# Tuning a nanobody against a DUF559 protein

The target was a DUF559 domain-containing protein from the Microgenomates group.

Target sequence, possibly a single domain of the protein: MMDNLTRKQRSYNMSRIKSTGTKLEEKFFKLLDDNNISYTKYPKIYGKPDCQIGKNLLIFIDSDFWHGWRFSLWRDRLPKKYWADKIAGNIKRDSVKFLKLRKQGCKVVRIWEHNLKHPAKVVLKLRGVSSDLPI

Starting nanobody, numbered sequentially along the chain: QVQLVESGGGLVQPGGSLRLSCAASRSFSSDTLNGWYRQAPGKERESVASHFKGGITNYADSVKGRFTISRDNAKNTVYLQMNSLKPEDTAVYYCTTVDFDREEDSWGQGTQVTVSS

Co-folded model of the target and the binder:
């Protein structure tokens, strides 16, 4: 009784979340394709980045809500402590993950969900951090 | 900045219902966190409900089961249906948004709800 969600309902909820993240990632990959940028999808690397460009540029495509874009400004909008704690946990895990990757010599770029509304800015950002990108 | 205008407040007896409306001056983006706060006299503001895409809603324990937040995108309006009202629900209720796409944080001016016998 403490968890009244059925196994089917819980699986469906997770499927919806995963599908949404997949749509953001596919939008980003199309942007790379349209700009003739070569990449590896989902490289088998610590931290499970969504994309690798060249030798050491790693890309994470993250939800504004679940990864807490400017979370300090809106954390109190979540009356349920559980959701606020889950997002805060994601932020902490991201911080540790990005630091470790950067210490290994990787360039780590996060593309927020809302950044994808401005694709030209995203491409300019990628060109600014990598000398390996073709013109 | 989006302008948010609350309405639907008023005086109601305990056990009664009210529906608050929050009309926005433009459409909500799909990546918008909507919310309702309240502030009673002499108390700090508290979030009572929030709504986000994908069916995500949150409620304070004090209102869970009695209040329902919803959004009508065609009318650019967020609602708070308040049922089984109690005197402790007496407060000024504020509509809020965080629009991630526009990087905007907005508040309405509030609407008074008074629950009194």
């Amino acid at each position: 009784m403490m968890d009244n969600l059925t196994r089917k309902q819980r699986s469906y909820n997770m499927s919806r979340i995963k599908s949404t993240g997949t749509k953001l990632e596919e939008k980003f990959f199309k942007l790379l394709d349209d700009n003739n940028i070569s990449y590896t999808k989902y490289p088998k690397i610590y931290g499970k980045p969504d994309c690798q460009i060249g030798k050491n540029l790693l890309i994470f495509i993250d939800s504004d809500f679940w990864h807490g874009w400017r979370f300090s400004l809106w954390r109190d909008r979540l009356p349920k402590k559980y959701w606020a704690d889950k997002i805060a946990g994601n932020i902490k895990r991201d911080s540790v993950k990005f630091l470790k990757l950067r210490k290994q010599g990787c360039k780590v770029v996060r593309i927020w969900e809302h950044n994808l509304k401005h694709p030209a800015k995203v491409v300019l950002k990628l060109r600014g951090v990598s000398s390996d990108l073709p013109i | 900045q989006v302008q948010l205008v609350e309405s639907g407040g008023g005086l109601v007896q305990p056990g009664g219902s009210l529906r608050l409306s929050c009309a926005a001056s433009r459409s909500f983006s799909s990546d918008t966190l909507n919310g309702w706060y309240r502030q009673a006299p002499g108390k700090e503001r508290e979030s009572v409900a929030s709504h986000f895409k994908g069916g995500i809603t949150n409620y304070a324990d004090s209102v869970k089961g009695r209040f329902t937040i919803s959004r009508d995108n065609a009318k650019n309006t967020v609602y708070l249906q308040m049922n089984s009202l109690k005197p402790e629900d007496t407060a000024v209720y504020y509509c809020t948004t965080v629009d991630f796409d526009r990087e905007e944080d907005s508040w309405g001016q509030g609407t008074q709800v008074t629950v009194s016998s």

All structures and shifts in binding described here were predicted by a computational model, not measured.

Candidate 1. The change was D31L, in the nanobody's CDR1, where the aspartate sat near the like charges of target D64 and E113. Computed binding went down, and the starting design remained the parent sequence. The leucine packed against target E113, H114 and K117, while binder E103 stopped packing on H114. Removing the charge clash was not enough, perhaps because a greasy side chain suited this polar patch poorly.

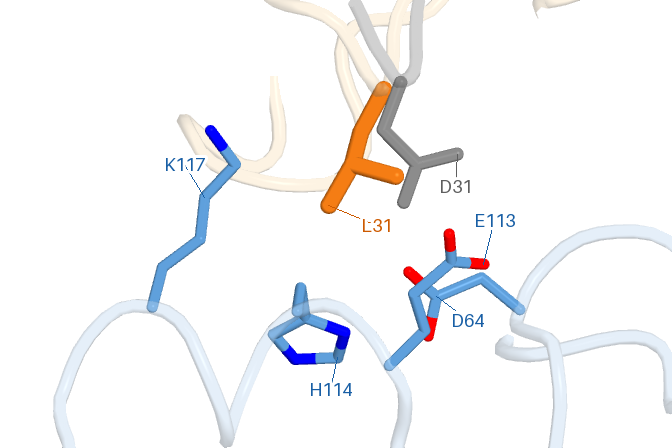
D31L beside target D64, E113, H114 and K117, with the old side chain in gray, the new one in orange and target residues in blue. In every panel, a dashed line is a polar contact in that particular model; some don't hold up in repeat predictions, and the text doesn't count them.

Candidate 2. F52P in CDR2 was paired with D101G in CDR3. The phenylalanine had packed on target F65, and the aspartate had formed a salt bridge with target K117 while lying near D64. The pair ranked far lower and was dropped. No reliable binding pose emerged. Losing an aromatic contact, losing a salt bridge or altering either loop's flexibility could each have contributed.

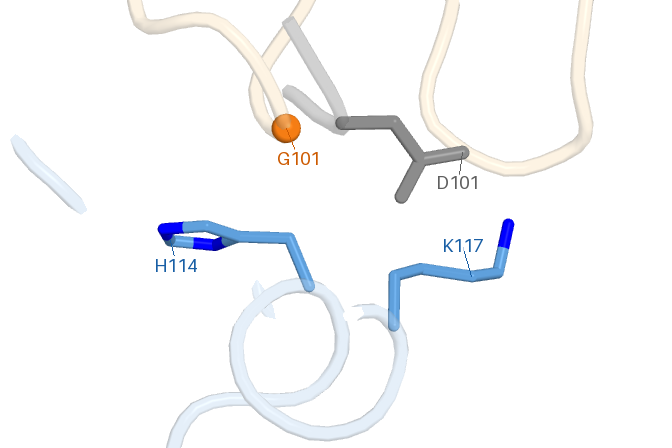
D101G near target H114 and K117, with the variant laid onto the parent's pose.

Candidate 3. Two CDR2 changes, K53L and I56E, replaced a lysine that paired with target E113 and an isoleucine that rested on target W66. They were computed to be unfavorable and were not kept. Binder L53 found no steady partner, while E56 formed a salt bridge with target R16. The new charge pair apparently did not make up for the contacts given up.

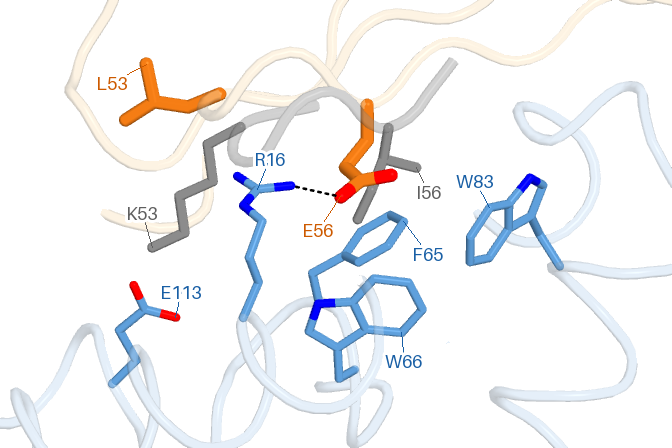
K53L and I56E with target R16, F65, W66, W83 and E113.

Candidate 4. F100G removed the CDR3 ring that lay against target D64, F65, W69 and W74. Computed binding fell sharply, so the parent sequence stood. The model could not place the variant with confidence. Glycine has no side chain to fill that largely aromatic site, and it may also have loosened the loop.

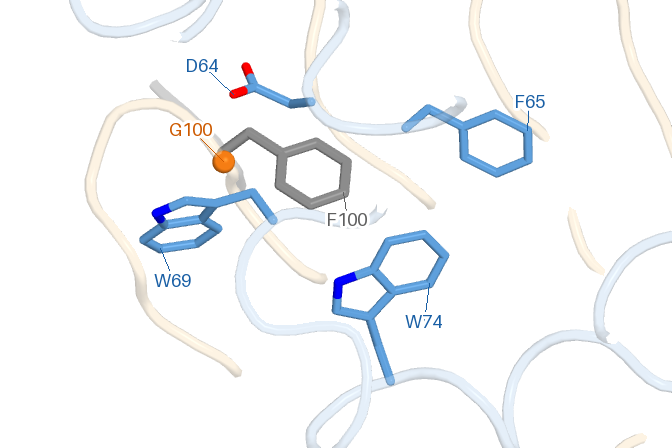
F100G among target D64, F65, W69 and W74, with the variant superposed on the parent's pose.

Candidate 5. L33W came together with I56G. The CDR1 leucine had touched target F65, W74 and R77, and the CDR2 isoleucine had touched W66. The combination was expected to hurt badly and was set aside. Its pose was uncertain. Tryptophan may have crowded the leucine's space, or glycine may have left W66 uncovered, but the two effects could not be separated.

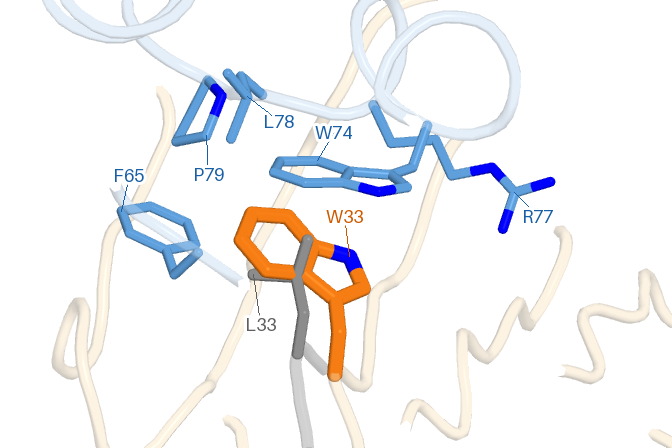
L33W with target F65, W74, R77, L78 and P79.

Candidate 6. I56Y put an aromatic ring in place of the CDR2 isoleucine that packed on target W66. Computed binding went up, and this became the parent sequence. The tyrosine kept W66 and also reached target F65 and W83. A broad, flat side chain probably covered this cluster of rings better than a short, branched one.

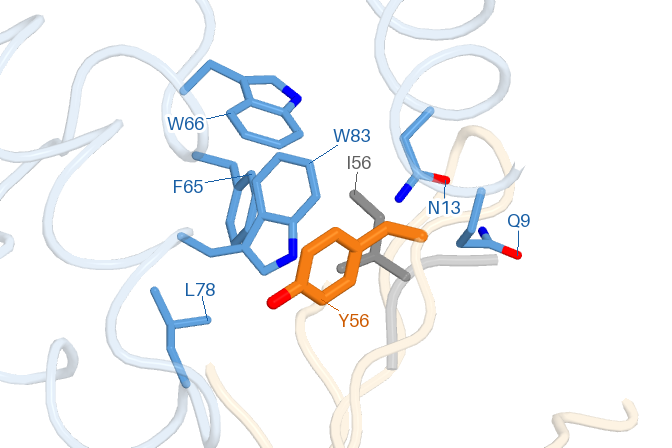
I56Y with target Q9, N13, F65, W66, L78 and W83.

Candidate 7. K53S shortened the CDR2 residue that formed the salt bridge with target E113. The variant ranked lower, and the lysine stayed. Serine made no lasting contact with the target. Being polar did not seem sufficient here, since serine had neither the reach nor the positive charge to pair with the glutamate.

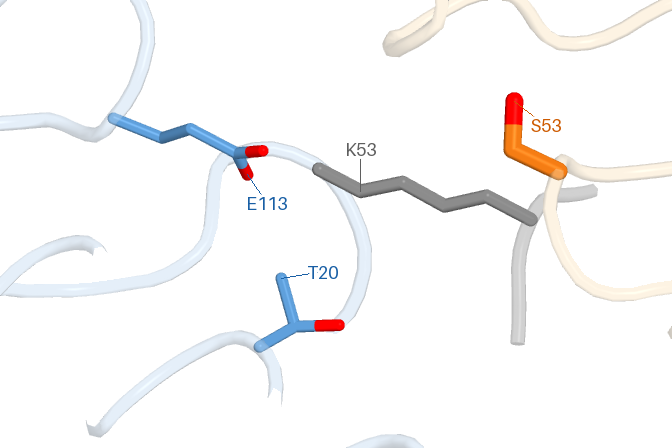
K53S near target T20 and E113.

Candidate 8. K53R and G55S were made together in CDR2, where the lysine paired with target E113 and the glycine only grazed target R16. The pair was computed to be favorable, and both changes entered the parent sequence. Arginine preserved the salt bridge and serine packed on R16, although binder N58 lost its packing on target P79 and W83. The gain could have come from arginine's broader charged group, the serine contact or both.

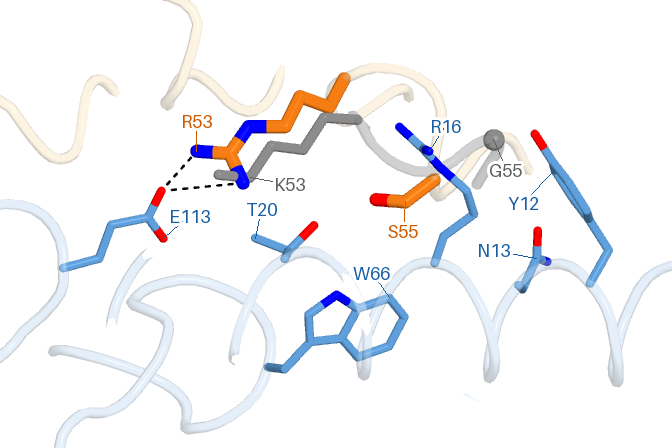
K53R and G55S with target Y12, N13, R16, T20, W66 and E113.

Candidate 9. D105Y replaced the CDR3 aspartate that formed a salt bridge with target R77. Computed binding dropped steeply, and the change was discarded. The prediction gave no dependable pose. Binder L33, Y37, T96 and W107 already surrounded R77, so tyrosine probably added bulk to a busy spot while removing the arginine's countercharge.

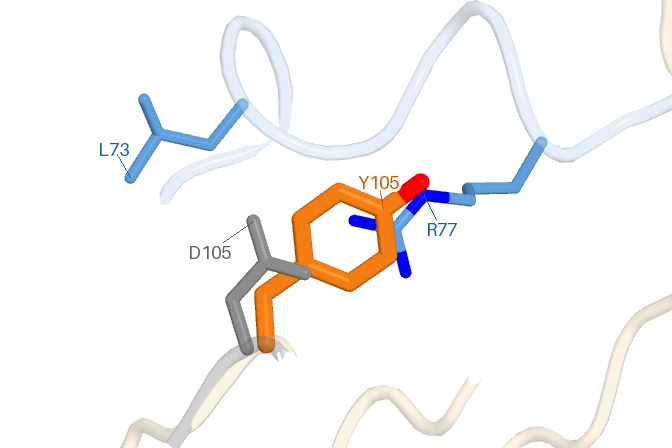
D105Y near target L73 and R77, with the variant placed in the parent's pose.

Candidate 10. R53L swapped the CDR2 arginine, the partner of target E113, for a hydrophobic residue. This was expected to hurt, and the arginine was retained. Leucine held no steady contact, and binder E103 lost its hold on target H114. Some packing appeared elsewhere, including binder S55 on target W66. As with serine, the likeliest cost was the missing positive charge beside E113.

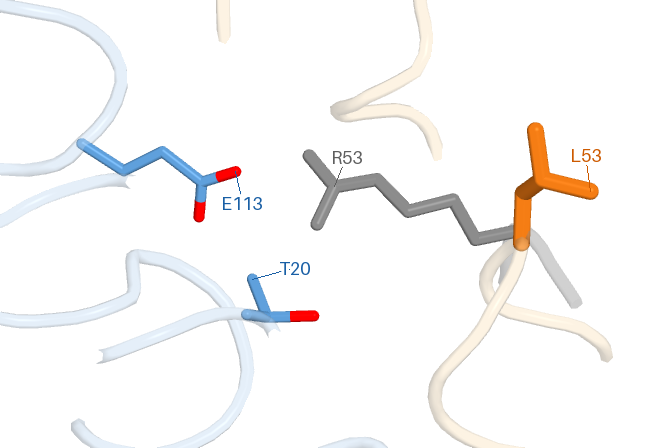
R53L near target T20 and E113.

Candidate 11. T96Y and F100Y introduced two tyrosines into CDR3. The threonine had packed on target R77, and the phenylalanine on D64, F65, W69 and W74. The variant ranked far below the parent sequence and went no further. It could not be positioned reliably. Either a large ring beside R77 or an added hydroxyl in the aromatic site might have been responsible, so this did not settle whether position 100 could take tyrosine.

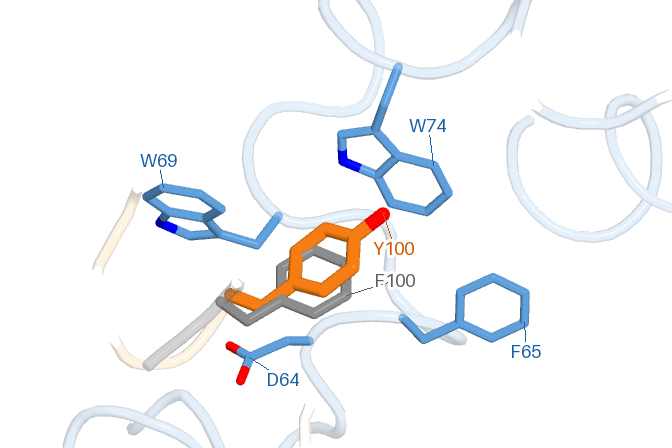
F100Y with target D64, F65, W69 and W74, the variant overlaid on the parent's pose.

Candidate 12. F100M offered a flexible hydrophobic chain in place of the ring that touched target D64, F65, W69 and W74. It was computed to be strongly unfavorable and was rejected. Methionine still packed on W69 and W74, and its backbone hydrogen-bonded to target R70, but it no longer reached D64 or F65. Binder L33 lost F65 too. Despite new salt bridges elsewhere, the site seemed to need the ring's shape as well as its hydrophobicity.

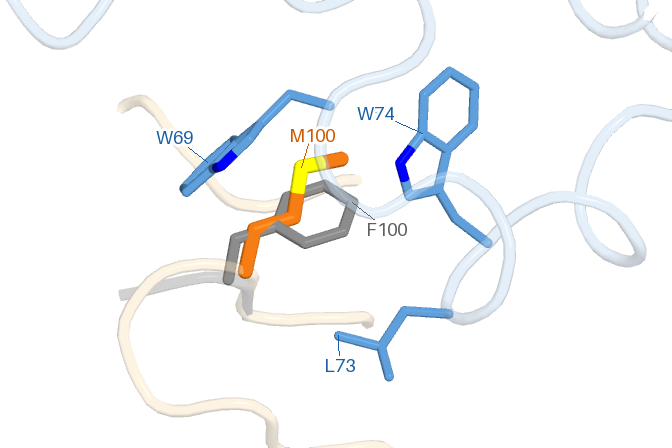
F100M with target W69, L73 and W74, the old binder laid onto the new pose.

Candidate 13. F52M exchanged the CDR2 phenylalanine that lay on target F65 for methionine. Computed binding went down, leaving the parent sequence as it was. Methionine still touched F65, and the backbone of binder T57 gained hydrogen bonds to target Q9 and N13. However, the salt bridge from binder R53 to target E113 disappeared. The rigid ring may have helped hold its neighbor in position.

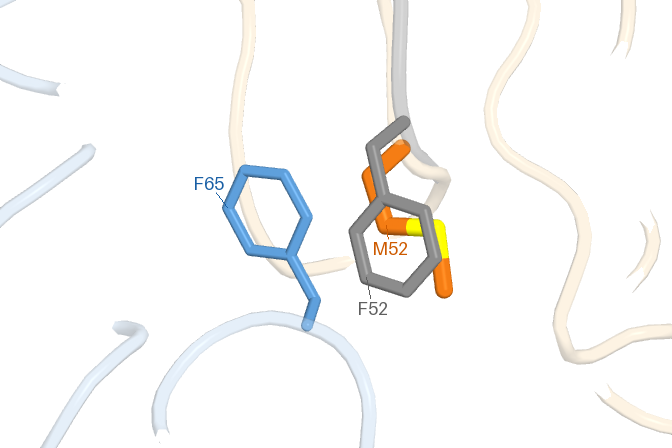
F52M against target F65.

Candidate 14. F100N put a small amide where the CDR3 ring met target D64, F65, W69 and W74. The variant ranked much lower, and phenylalanine stayed. No trustworthy pose was found. Asparagine was probably too small and too polar to replace a ring among aromatic neighbors.

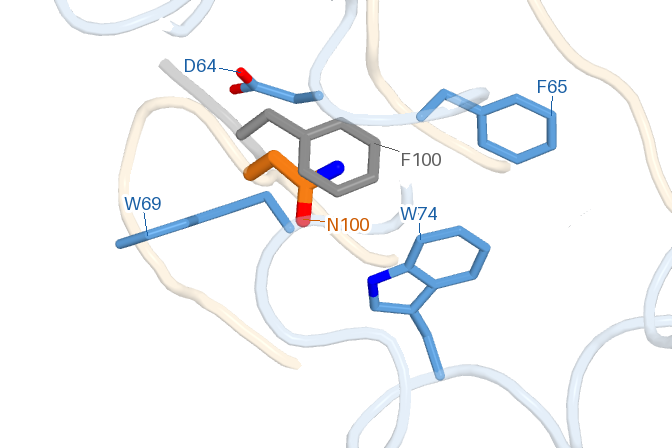
F100N among target D64, F65, W69 and W74.

Candidate 15. S50D was combined with R53K in CDR2. The serine had only brushed target R77, L78 and P79, while the arginine paired with E113. Computed binding went far down, and neither change was kept. The model did not settle on a pose. Lysine had made the E113 salt bridge in earlier designs, so suspicion fell more on a charged aspartate pressed near L78 and P79, though S50D was not tested alone.

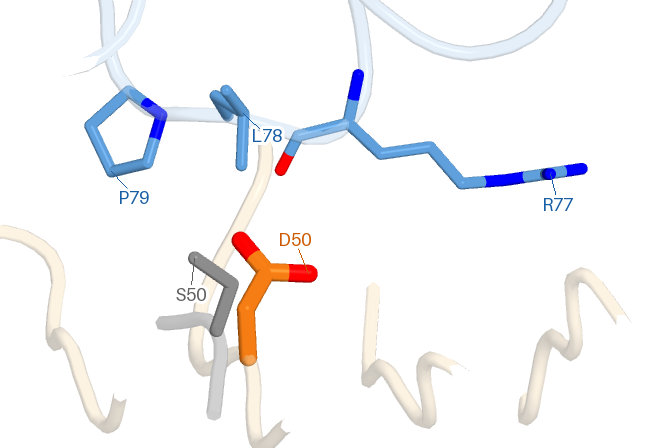
S50D beside target R77, L78 and P79.

Candidate 16. D31N neutralized the CDR1 aspartate, which in this parent sequence packed against the similarly charged target D64 and E113. The change was expected to help and was carried forward. Asparagine hydrogen-bonded to D64 and still packed on E113, and binder Y37 picked up a hydrogen bond to target D76. Unlike leucine, the amide kept the aspartate's shape and polarity, and it likely turned a repulsion into an attraction.

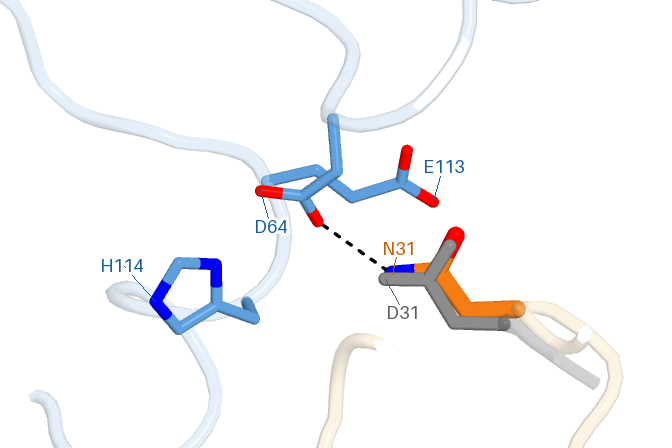
D31N with target D64, E113 and H114.

Candidate 17. F100V placed a short, branched side chain in the CDR3 position that contacted target D64, F65, W69 and W74. Computed binding fell a long way, so the parent sequence was unchanged. The nanobody shifted on the target, with valine touching R70 and W74 and its backbone hydrogen-bonding to R70. Binder L33 again lost target F65. As with methionine, a nonaromatic replacement seemed unable to anchor the original arrangement.

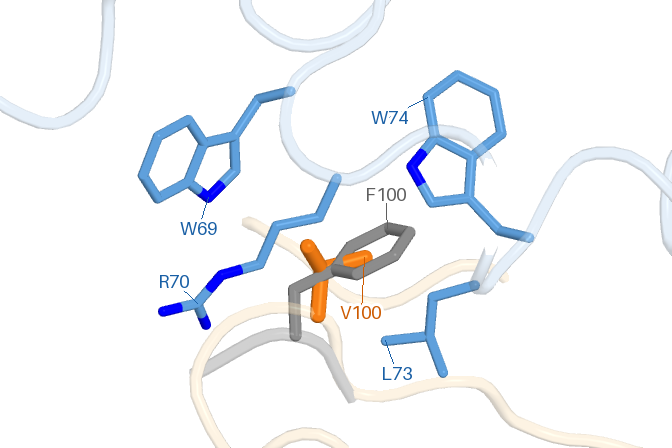
F100V with target W69, R70, L73 and W74, the old binder superposed on the new pose.

Candidate 18. N31F replaced the CDR1 asparagine that hydrogen-bonded to target D64 and packed on E113. It was computed to be highly unfavorable and was not adopted. The pose became uncertain. Phenylalanine could not supply that hydrogen bond and was probably too bulky and nonpolar for this acidic patch, in line with the milder predicted loss from leucine.

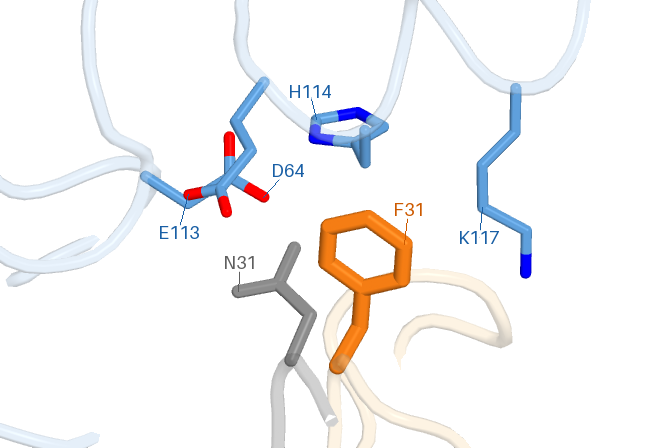
N31F with target D64, E113, H114 and K117.

The best design was candidate 16, which carried D31N, K53R, G55S and I56Y. It ranked far higher than the starting nanobody in predicted binding, and its interface was modelled with confidence.

Final sequence: QVQLVESGGGLVQPGGSLRLSCAASRSFSSNTLNGWYRQAPGKERESVASHFRGSYTNYADSVKGRFTISRDNAKNTVYLQMNSLKPEDTAVYYCTTVDFDREEDSWGQGTQVTVSS

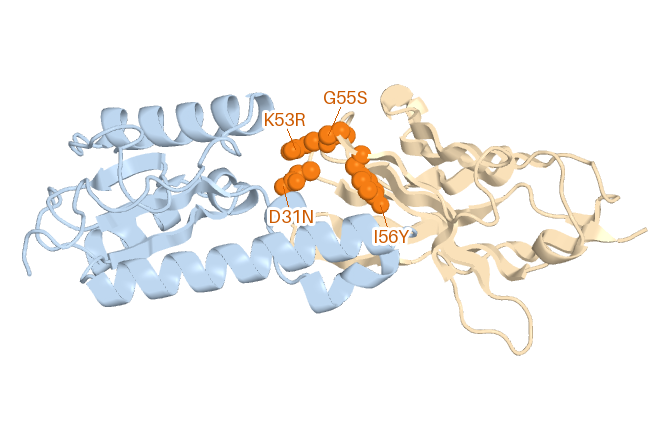
The whole final complex, with the target in pale blue, the binder in pale orange and side chains that differ from the start as orange spheres.

For this target, the predictions favored aromatic side chains against its aromatic surface. Binder F100, set against target F65, W69 and W74, was especially sensitive: glycine, methionine, asparagine and valine all lowered computed binding sharply. Phenylalanine was also preferred to methionine at binder position 52, and tyrosine to isoleucine at 56, where it spanned target F65, W66, L78 and W83.

Around that core, the predictions favored matched charges and hydrogen bonds. The target's acidic D64 and E113 were best met by a small neutral amide at binder position 31 and a long, positive side chain at 53, with arginine there favored in combination with S55. Target R77 called for the aspartate at binder position 105. In the final model, binder D101 also paired with target K117, and the framework contributed through Y37 and R45 at target D76, S47 at R77, and D61 at K80, although none of these was tested alone.

The predictions argued against hydrophobic residues at binder positions 31 and 53, losing the rings at 52 or 100, and trading the charge at 105 for bulk. Large rings at 33 or 96 and an aspartate at 50 also warranted caution, but each appeared only alongside another change.